# Reading a nanobody interface on a bacterial DNA repair protein

The target is a bacterial methylated-DNA–protein-cysteine methyltransferase, an enzyme that repairs alkylated DNA by moving the alkyl group onto one of its own cysteines.

Target sequence: MFRSKKIQTPLGEMLAIKSEKGLCMLEFFDGKSTEKQLKEIENLGEILEKDDEILNRLETELNNYFKGNLKEFTIPLDLIGTDFQKKVWNELIKIPFGETRSYKDQSIAVGDLLAIRAVANANGKNKIAIVVPCHRVIGSDGSLTGYAGGKKRKQFLLELESKQLNLF

The binder is a nanobody of 113 residues, numbered sequentially along the chain.

Starting nanobody: DVQLQASGGGSVQAGGSLRLSCVASQNFTIDWMAGWYRQVPGSQRERVALILRDHEVYAGSVEGRFTISRDNAKNSIYLQMNNLKPEDSAVYYCRAWDDNSYWGQGTQVTVSS

All structures here are modelled, and each effect on binding is judged by computation from how well a model rates the interface; nothing is measured in a laboratory.

The site combines helix surfaces, including the target's Phe66, Phe156, Glu159 and Leu160, with loops around Pro10, Leu11 and Leu165. Greasy patches sit among many positive charges, such as Lys67, Lys151, Lys152, Arg153 and Lys163. In the starting model, the binder's CDR2 covers the greasy part: Leu52 lies against Phe156, Val57 against Leu160, and His55 against Pro10 and Phe66, with a side-chain hydrogen bond to the backbone of Phe66. In CDR3, the binder's Arg95 forms a salt bridge with the target's Glu159, and Trp97 rests on Gln155 and Glu159.

Each variant is compared with the parent sequence, meaning the best design so far. An edit is carried forward only if its variant becomes the new parent.

## 1. p.Leu52Trp

This edit enlarges a CDR2 side chain, and the result is a predicted loss, so the parent sequence stays. In the parent, the binder's Leu52 packs against the target's Phe156. With Trp52 the model finds no placement it trusts, so the new contacts cannot be read. Trp is much bulkier than Leu, and the space beside Phe156 may not accommodate it.

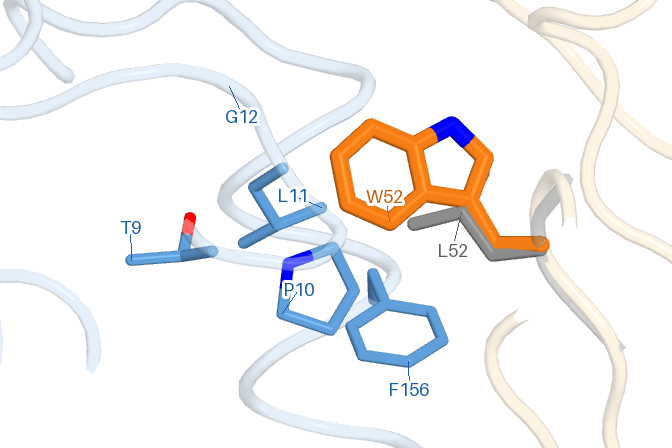
p.Leu52Trp in close-up, with the old side chain in gray, the new one in orange and target residues including Pro10, Leu11 and Phe156 in blue; the variant is laid onto the earlier design's pose. The close-ups each come from a single predicted structure, whose polar contacts are dashed; a bond that most other predictions lack is treated as absent in the text.

## 2. p.His55Ile

Here a polar ring in CDR2 becomes a branched hydrocarbon, and the edit is predicted to impair binding severely. The parent's His55 touches the target's Pro10 and Phe66 and hydrogen-bonds to the backbone of Phe66. Ile55 yields no reliable pose. Its side chain cannot form hydrogen bonds, which probably contributes to the loss. The parent sequence is unchanged.

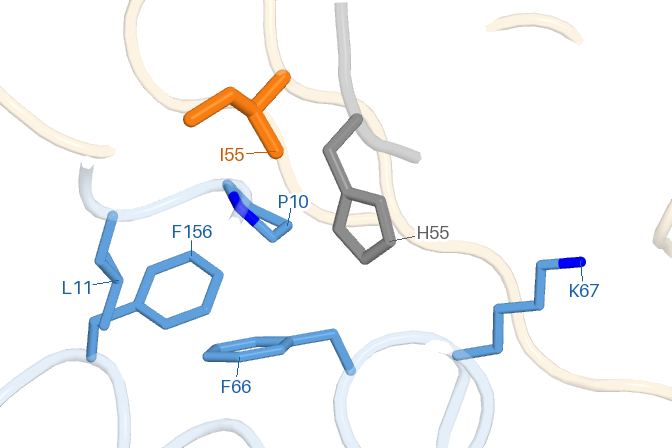
p.His55Ile in close-up, with the target's Pro10, Leu11, Phe66, Lys67 and Phe156.

## 3. p.Asp98Tyr

In CDR3, a small acidic residue gives way to a large aromatic one. The edit is predicted to improve binding, and the variant becomes the new parent. Position 98 itself has little contact in either model: Asp98 grazes the target's Lys152 and Gln155, and Tyr98 grazes Gln155. The clearer changes are in CDR1, where the binder's Trp32 now packs on Leu11 and Lys152, while Asp31 loses a backbone hydrogen bond to Lys152. The gain may come from this rearrangement, though the contacts do not prove it.

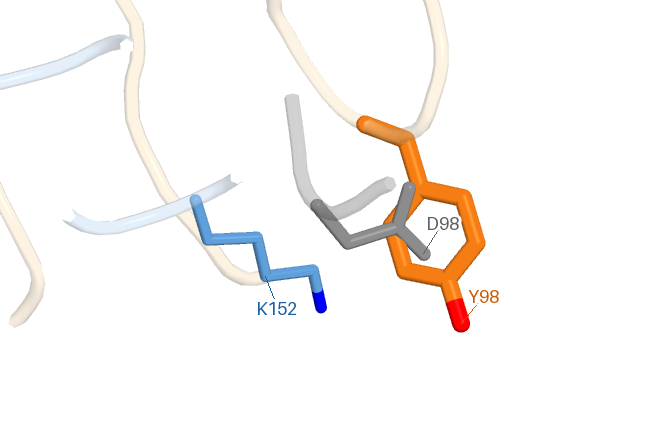
p.Asp98Tyr in close-up, with the target's Lys152.

## 4. p.Leu52Val

Position 52 now gets a slightly smaller greasy side chain, on the parent that carries Tyr98. The outcome is a large predicted loss, and the edit is dropped. Yet Val52 keeps the same partners as Leu52: the target's Pro10, Leu11 and Phe156. Elsewhere, the binder's Trp32 lets go of Leu11 and Lys152, while Trp97 gains a hydrogen bond to Gln155. These mixed changes do not explain so large a drop.

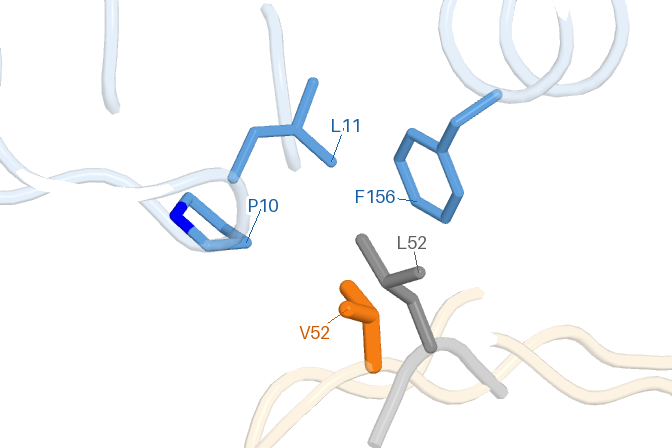
p.Leu52Val in close-up, with the target's Pro10, Leu11 and Phe156.

## 5. p.Arg95His

This edit shortens a basic side chain in CDR3, and predicted binding is essentially unchanged, so the parent sequence stays. Arg95 forms a salt bridge with the target's Glu159; His95 loses it and only brushes Leu165. Meanwhile, the binder's Gln44 picks up a hydrogen bond to Gln164. That new bond may offset the lost one, or the salt bridge may count for little in the prediction.

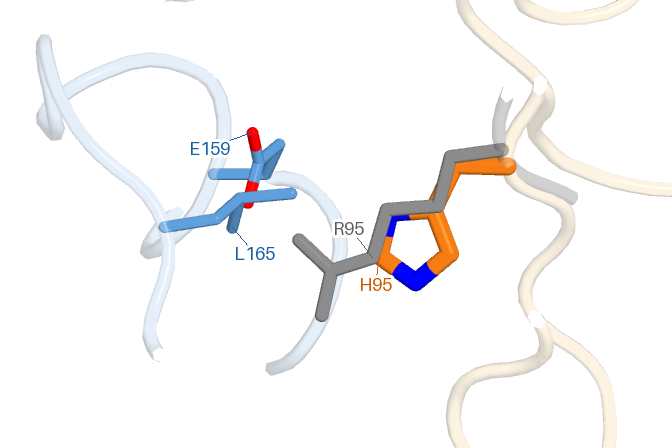
p.Arg95His in close-up, with the target's Glu159 and Leu165.

## 6. p.His55Met

Position 55 is tested again, this time with a long, flexible, greasy side chain, and the variant shows a large predicted loss. The parent's His55 still touches Pro10 and Phe66 and bonds to the backbone of Phe66, whereas the Met55 model gives no dependable pose. As with Ile, Met offers no good substitute for the hydrogen bonding of His, a likely part of the problem. The edit is not kept.

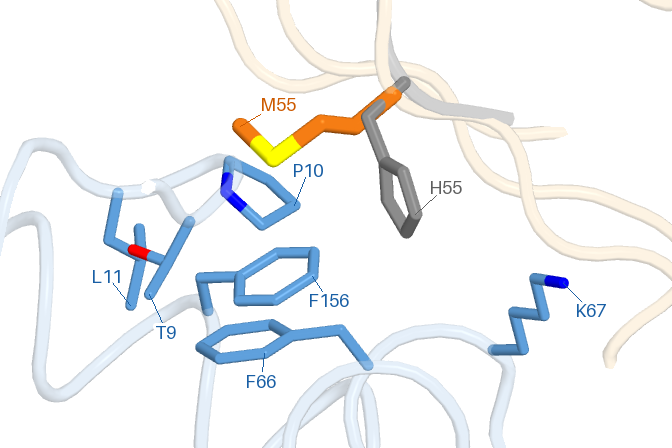
p.His55Met in close-up, laid onto the earlier design's pose, with target residues including Pro10, Leu11, Phe66 and Phe156.

## 7. p.Val57Tyr and p.Tyr98Phe

One edit enlarges a CDR2 residue, and the other removes a hydroxyl in CDR3. Together they give a predicted loss, and neither is kept. Tyr57 looks productive: it retains Val57's contact with the target's Leu160, adds Phe156 and hydrogen-bonds to the backbone of Phe66. But the binder's His55 loses its own bond to that backbone, so Tyr57 may replace an interaction more than add one. Phe98, like Tyr98, only skims Gln155. The shares of the two edits cannot be separated.

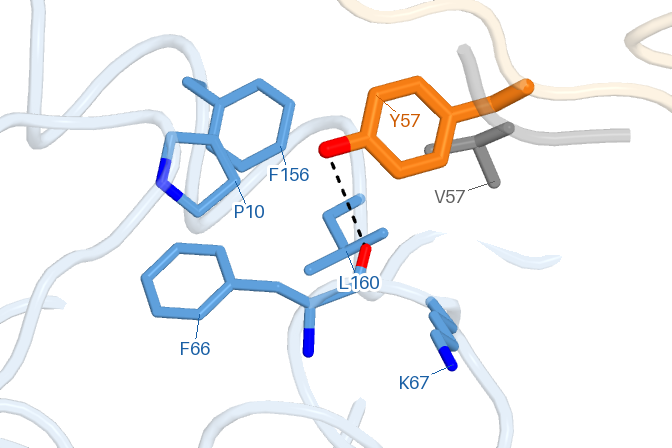
p.Val57Tyr in close-up, with the target's Pro10, Phe66, Lys67, Phe156 and Leu160.

## 8. p.His55Tyr and p.Val57Ile

Two CDR2 edits arrive together, a larger aromatic at 55 and a slightly larger aliphatic at 57. The pair is predicted to impair binding strongly, and the parent sequence stays. His55's contacts with Pro10 and Phe66, and Val57's with Leu160, have no trustworthy counterparts in the new model. Tyr can form hydrogen bonds, so polarity alone may not be enough at 55; size could matter too. The pairing leaves that open.

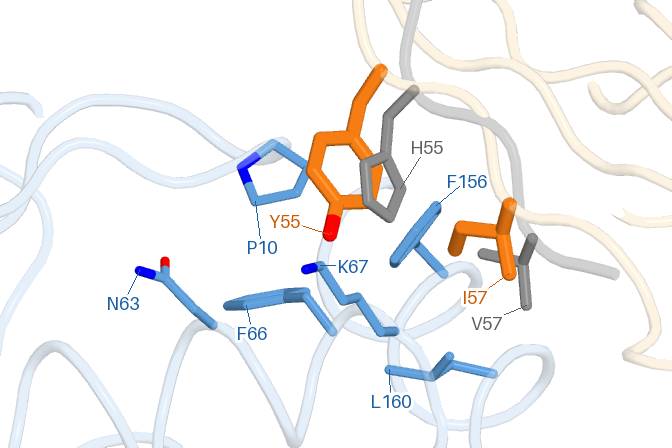
p.His55Tyr and p.Val57Ile in close-up, with target residues including Pro10, Phe66, Phe156 and Leu160.

## 9. p.Glu56Thr

This CDR2 edit replaces an acidic residue with a small neutral one, and the result is a large predicted loss. Neither Glu56 nor Thr56 has a steady contact with the target. Changes appear at a distance: the binder's Trp32 leaves Leu11 and Lys152, and Met33 leaves Glu159. One possible reason is charge, since a negative residue should suit a surface rich in lysine even without direct contact. Glu56 stays.

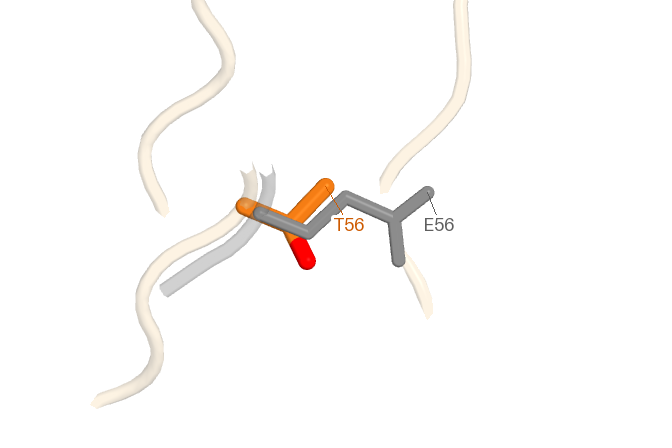
p.Glu56Thr in close-up; no target residue is close enough to be drawn.

## 10. p.Trp32Thr

In CDR1, a large aromatic residue becomes a small polar one, with a predicted loss. The parent's Trp32 packs on the target's Leu11 and Lys152, while Thr32 has no lasting contact. The smaller side chain offers far less surface for packing, which plausibly explains the result. The binder's His55 gains contact with Phe156, but the parent sequence remains ahead.

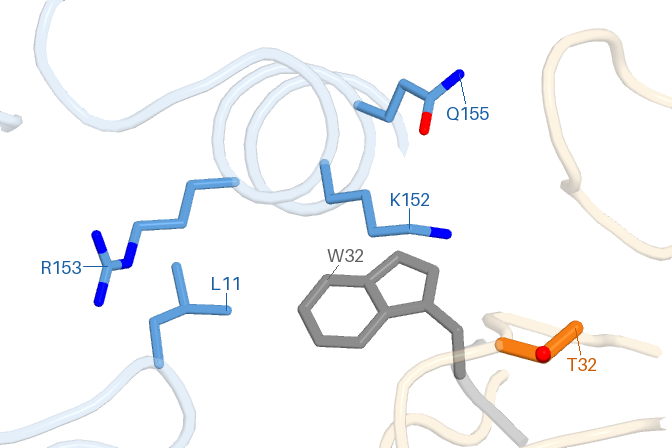
p.Trp32Thr in close-up, with the target's Leu11, Lys152, Arg153 and Gln155.

## 11. p.His55Asn and p.Tyr98Asp

This variant puts a smaller polar residue at 55 and restores the original Asp at 98. It suffers a large predicted loss, and neither edit is carried forward. The whole binder shifts. Asn55 still packs on the target's Pro10 and hydrogen-bonds to its backbone, but the contacts His55 made with Phe66 are gone. Asp98 grazes Lys152 and Gln155. The smaller Asn may not span both Pro10 and Phe66, although the two edits cannot be judged apart.

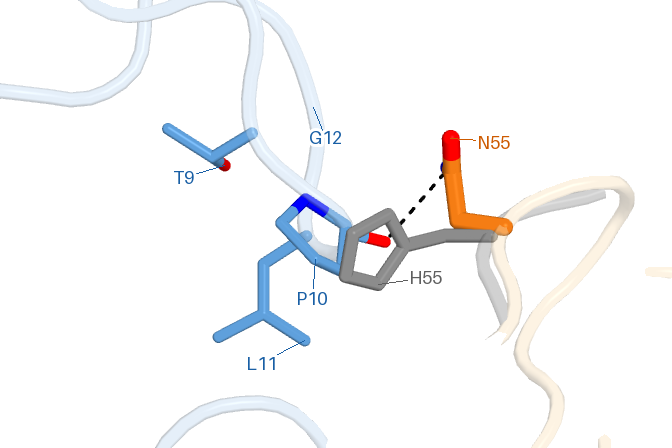
p.His55Asn in close-up, with the old binder laid onto the new pose and the target's Thr9, Pro10, Leu11 and Gly12.

## 12. p.Leu52Gly and p.Asp99Leu

The first edit strips a CDR2 side chain away; the second turns an acidic CDR3 residue greasy. Together they bring a large predicted loss, and the parent sequence stays. Leu52 had packed on the target's Pro10, Leu11 and Phe156, and Asp99 had made backbone hydrogen bonds to Lys151 and Gln155. No confident arrangement replaces them. Gly has no side chain to cover the greasy patch, a likely contributor, but the pair hides each edit's share.

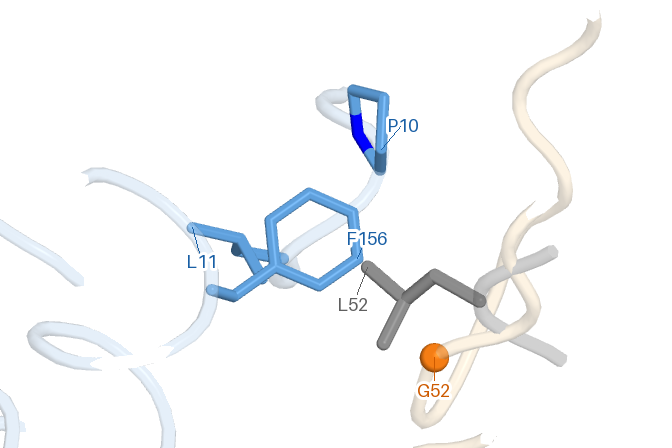
p.Leu52Gly in close-up, with the target's Pro10, Leu11 and Phe156.

## 13. p.Leu52Val and p.Arg95His

Both edits have been tried singly on this same parent, and here they are combined. The pair is predicted to improve binding and becomes the new parent. Val52 again covers the target's Pro10, Leu11 and Phe156. His95 now hydrogen-bonds to Glu159, which it does not do alone. The binder's Met33 reaches Leu11 and Lys152, and Trp97 bonds to the backbone of Lys152, while Trp32 gives up its packing. Since neither edit helps by itself, the gain appears to depend on the combination.

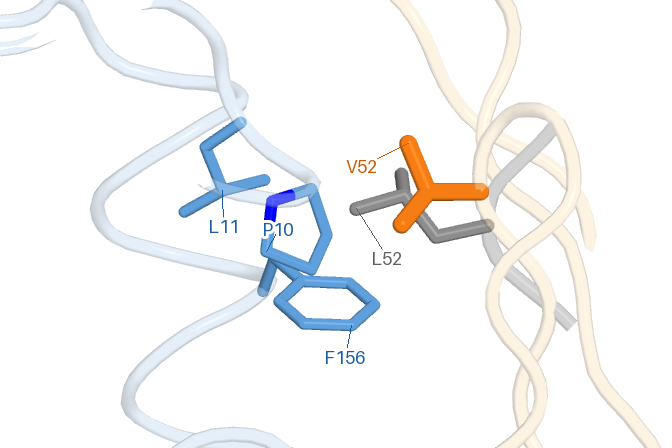
p.Leu52Val in close-up, with the target's Pro10, Leu11 and Phe156.

## 14. p.Glu56Thr

The earlier CDR2 edit returns on the new parent, and again there is a predicted loss, though a less severe one. Residue 56 still has no steady partner in either form. The only listed change is that the binder's Gln44 no longer packs on Gln164. Loss of a negative charge near a positive surface remains a reasonable, unproven explanation. Glu56 is retained.

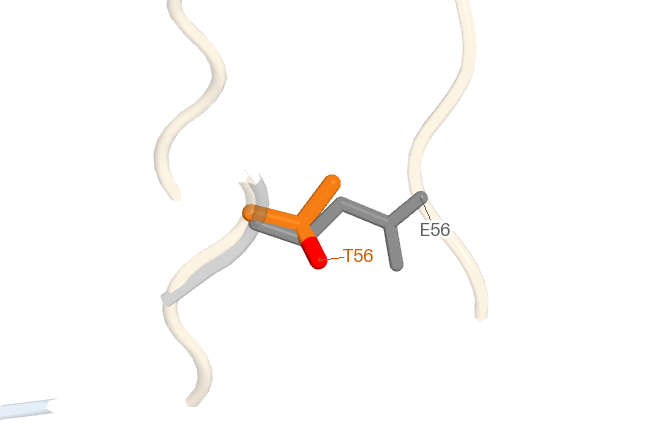
p.Glu56Thr in close-up on the newer parent; no target residue is close enough to be drawn.

## 15. p.Leu50Pro and p.Asp99Asn

One edit places a rigid proline in CDR2, and the other neutralizes an acid in CDR3. The combination is predicted to impair binding greatly, so the parent sequence holds. Leu50 had packed on the target's Phe156 and Glu159, and Asp99 had supplied a backbone hydrogen bond to Lys151. The variant has no reliable pose. Proline restricts the backbone, which may disturb CDR2, but the separate effects are unknown.

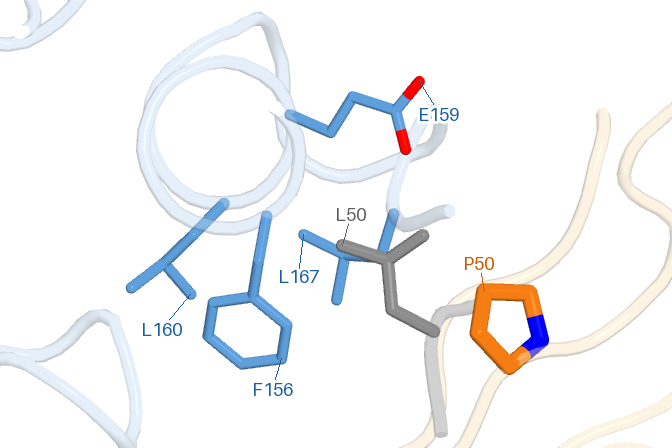
p.Leu50Pro in close-up, with the target's Phe156, Glu159, Leu160 and Leu167.

## 16. p.Ser101Thr

This CDR3 edit adds one methyl group while keeping the hydroxyl. It brings a predicted gain and is carried forward. Both Ser101 and Thr101 hydrogen-bond to the target's Gln155, so that contact survives. The binder's Asp31 also regains its backbone hydrogen bond to Lys152. The extra bond may help, but how the methyl group favors it is not clear from the contacts.

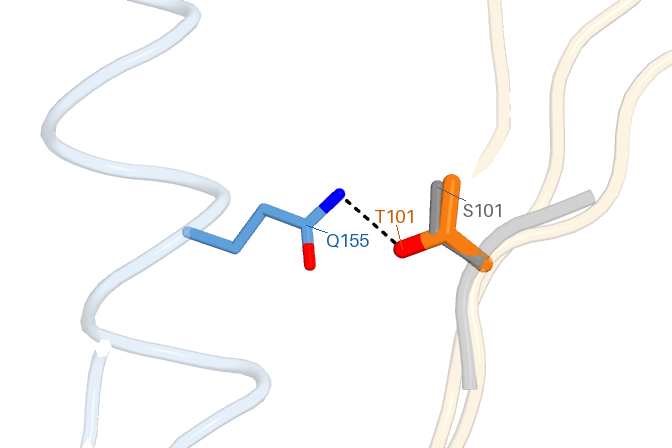
p.Ser101Thr in close-up, with the target's Gln155.

## The overall best design

The best design is this last variant, which carries p.Leu52Val, p.Arg95His, p.Asp98Tyr and p.Ser101Thr. It has a large predicted gain over the starting nanobody, and its interface is modelled with confidence.

Final nanobody: DVQLQASGGGSVQAGGSLRLSCVASQNFTIDWMAGWYRQVPGSQRERVALIVRDHEVYAGSVEGRFTISRDNAKNSIYLQMNNLKPEDSAVYYCHAWYDNTYWGQGTQVTVSS

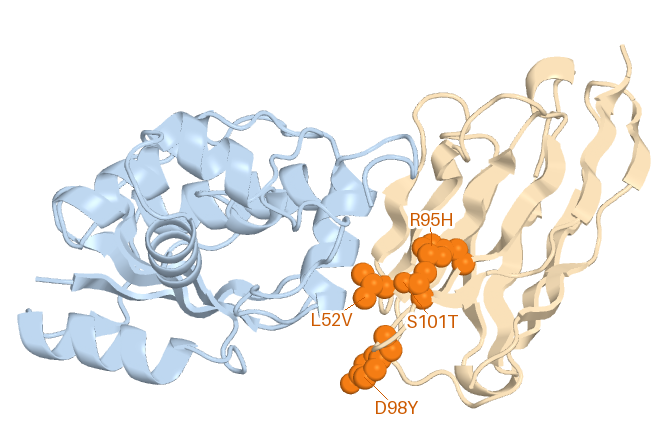
The whole final complex, with the target in pale blue, the binder in pale orange and the side chains that differ from the start as orange spheres.

## What this target wants from a binder

The predictions favor a CDR2 that covers the greasy patch without crowding it. At 55, His is preferred: it reaches Pro10 and Phe66 and bonds to the latter's backbone. Ile and Met fail alone, and Tyr and Asn fail in pairs. At 52, a mid-sized aliphatic suits Pro10, Leu11 and Phe156; Trp looks too large, and Val is favored only alongside His95. Val57 fits against Leu160, though its replacements were never tested alone. Glu56 is worth keeping despite having no contact.

In CDR3, the predictions favor Tyr over Asp at 98 and Thr over Ser at 101, where a hydroxyl meets Gln155. At 95, a side chain able to engage Glu159 seems useful, but its value depends on residue 52. Trp97 supplies broad packing around Phe156 and was not varied.

In CDR1, Trp32 is favored over Thr in the earlier parent, yet its packing disappears in a later, better one, so its role is less certain. Met33 takes up contacts with Leu11, Lys152 and Phe156 in the final model.

The predictions advise against purely greasy residues at 55 and loss of the acid at 56. Proline at 50 and changes at 99 also look risky, but they were seen only in combinations.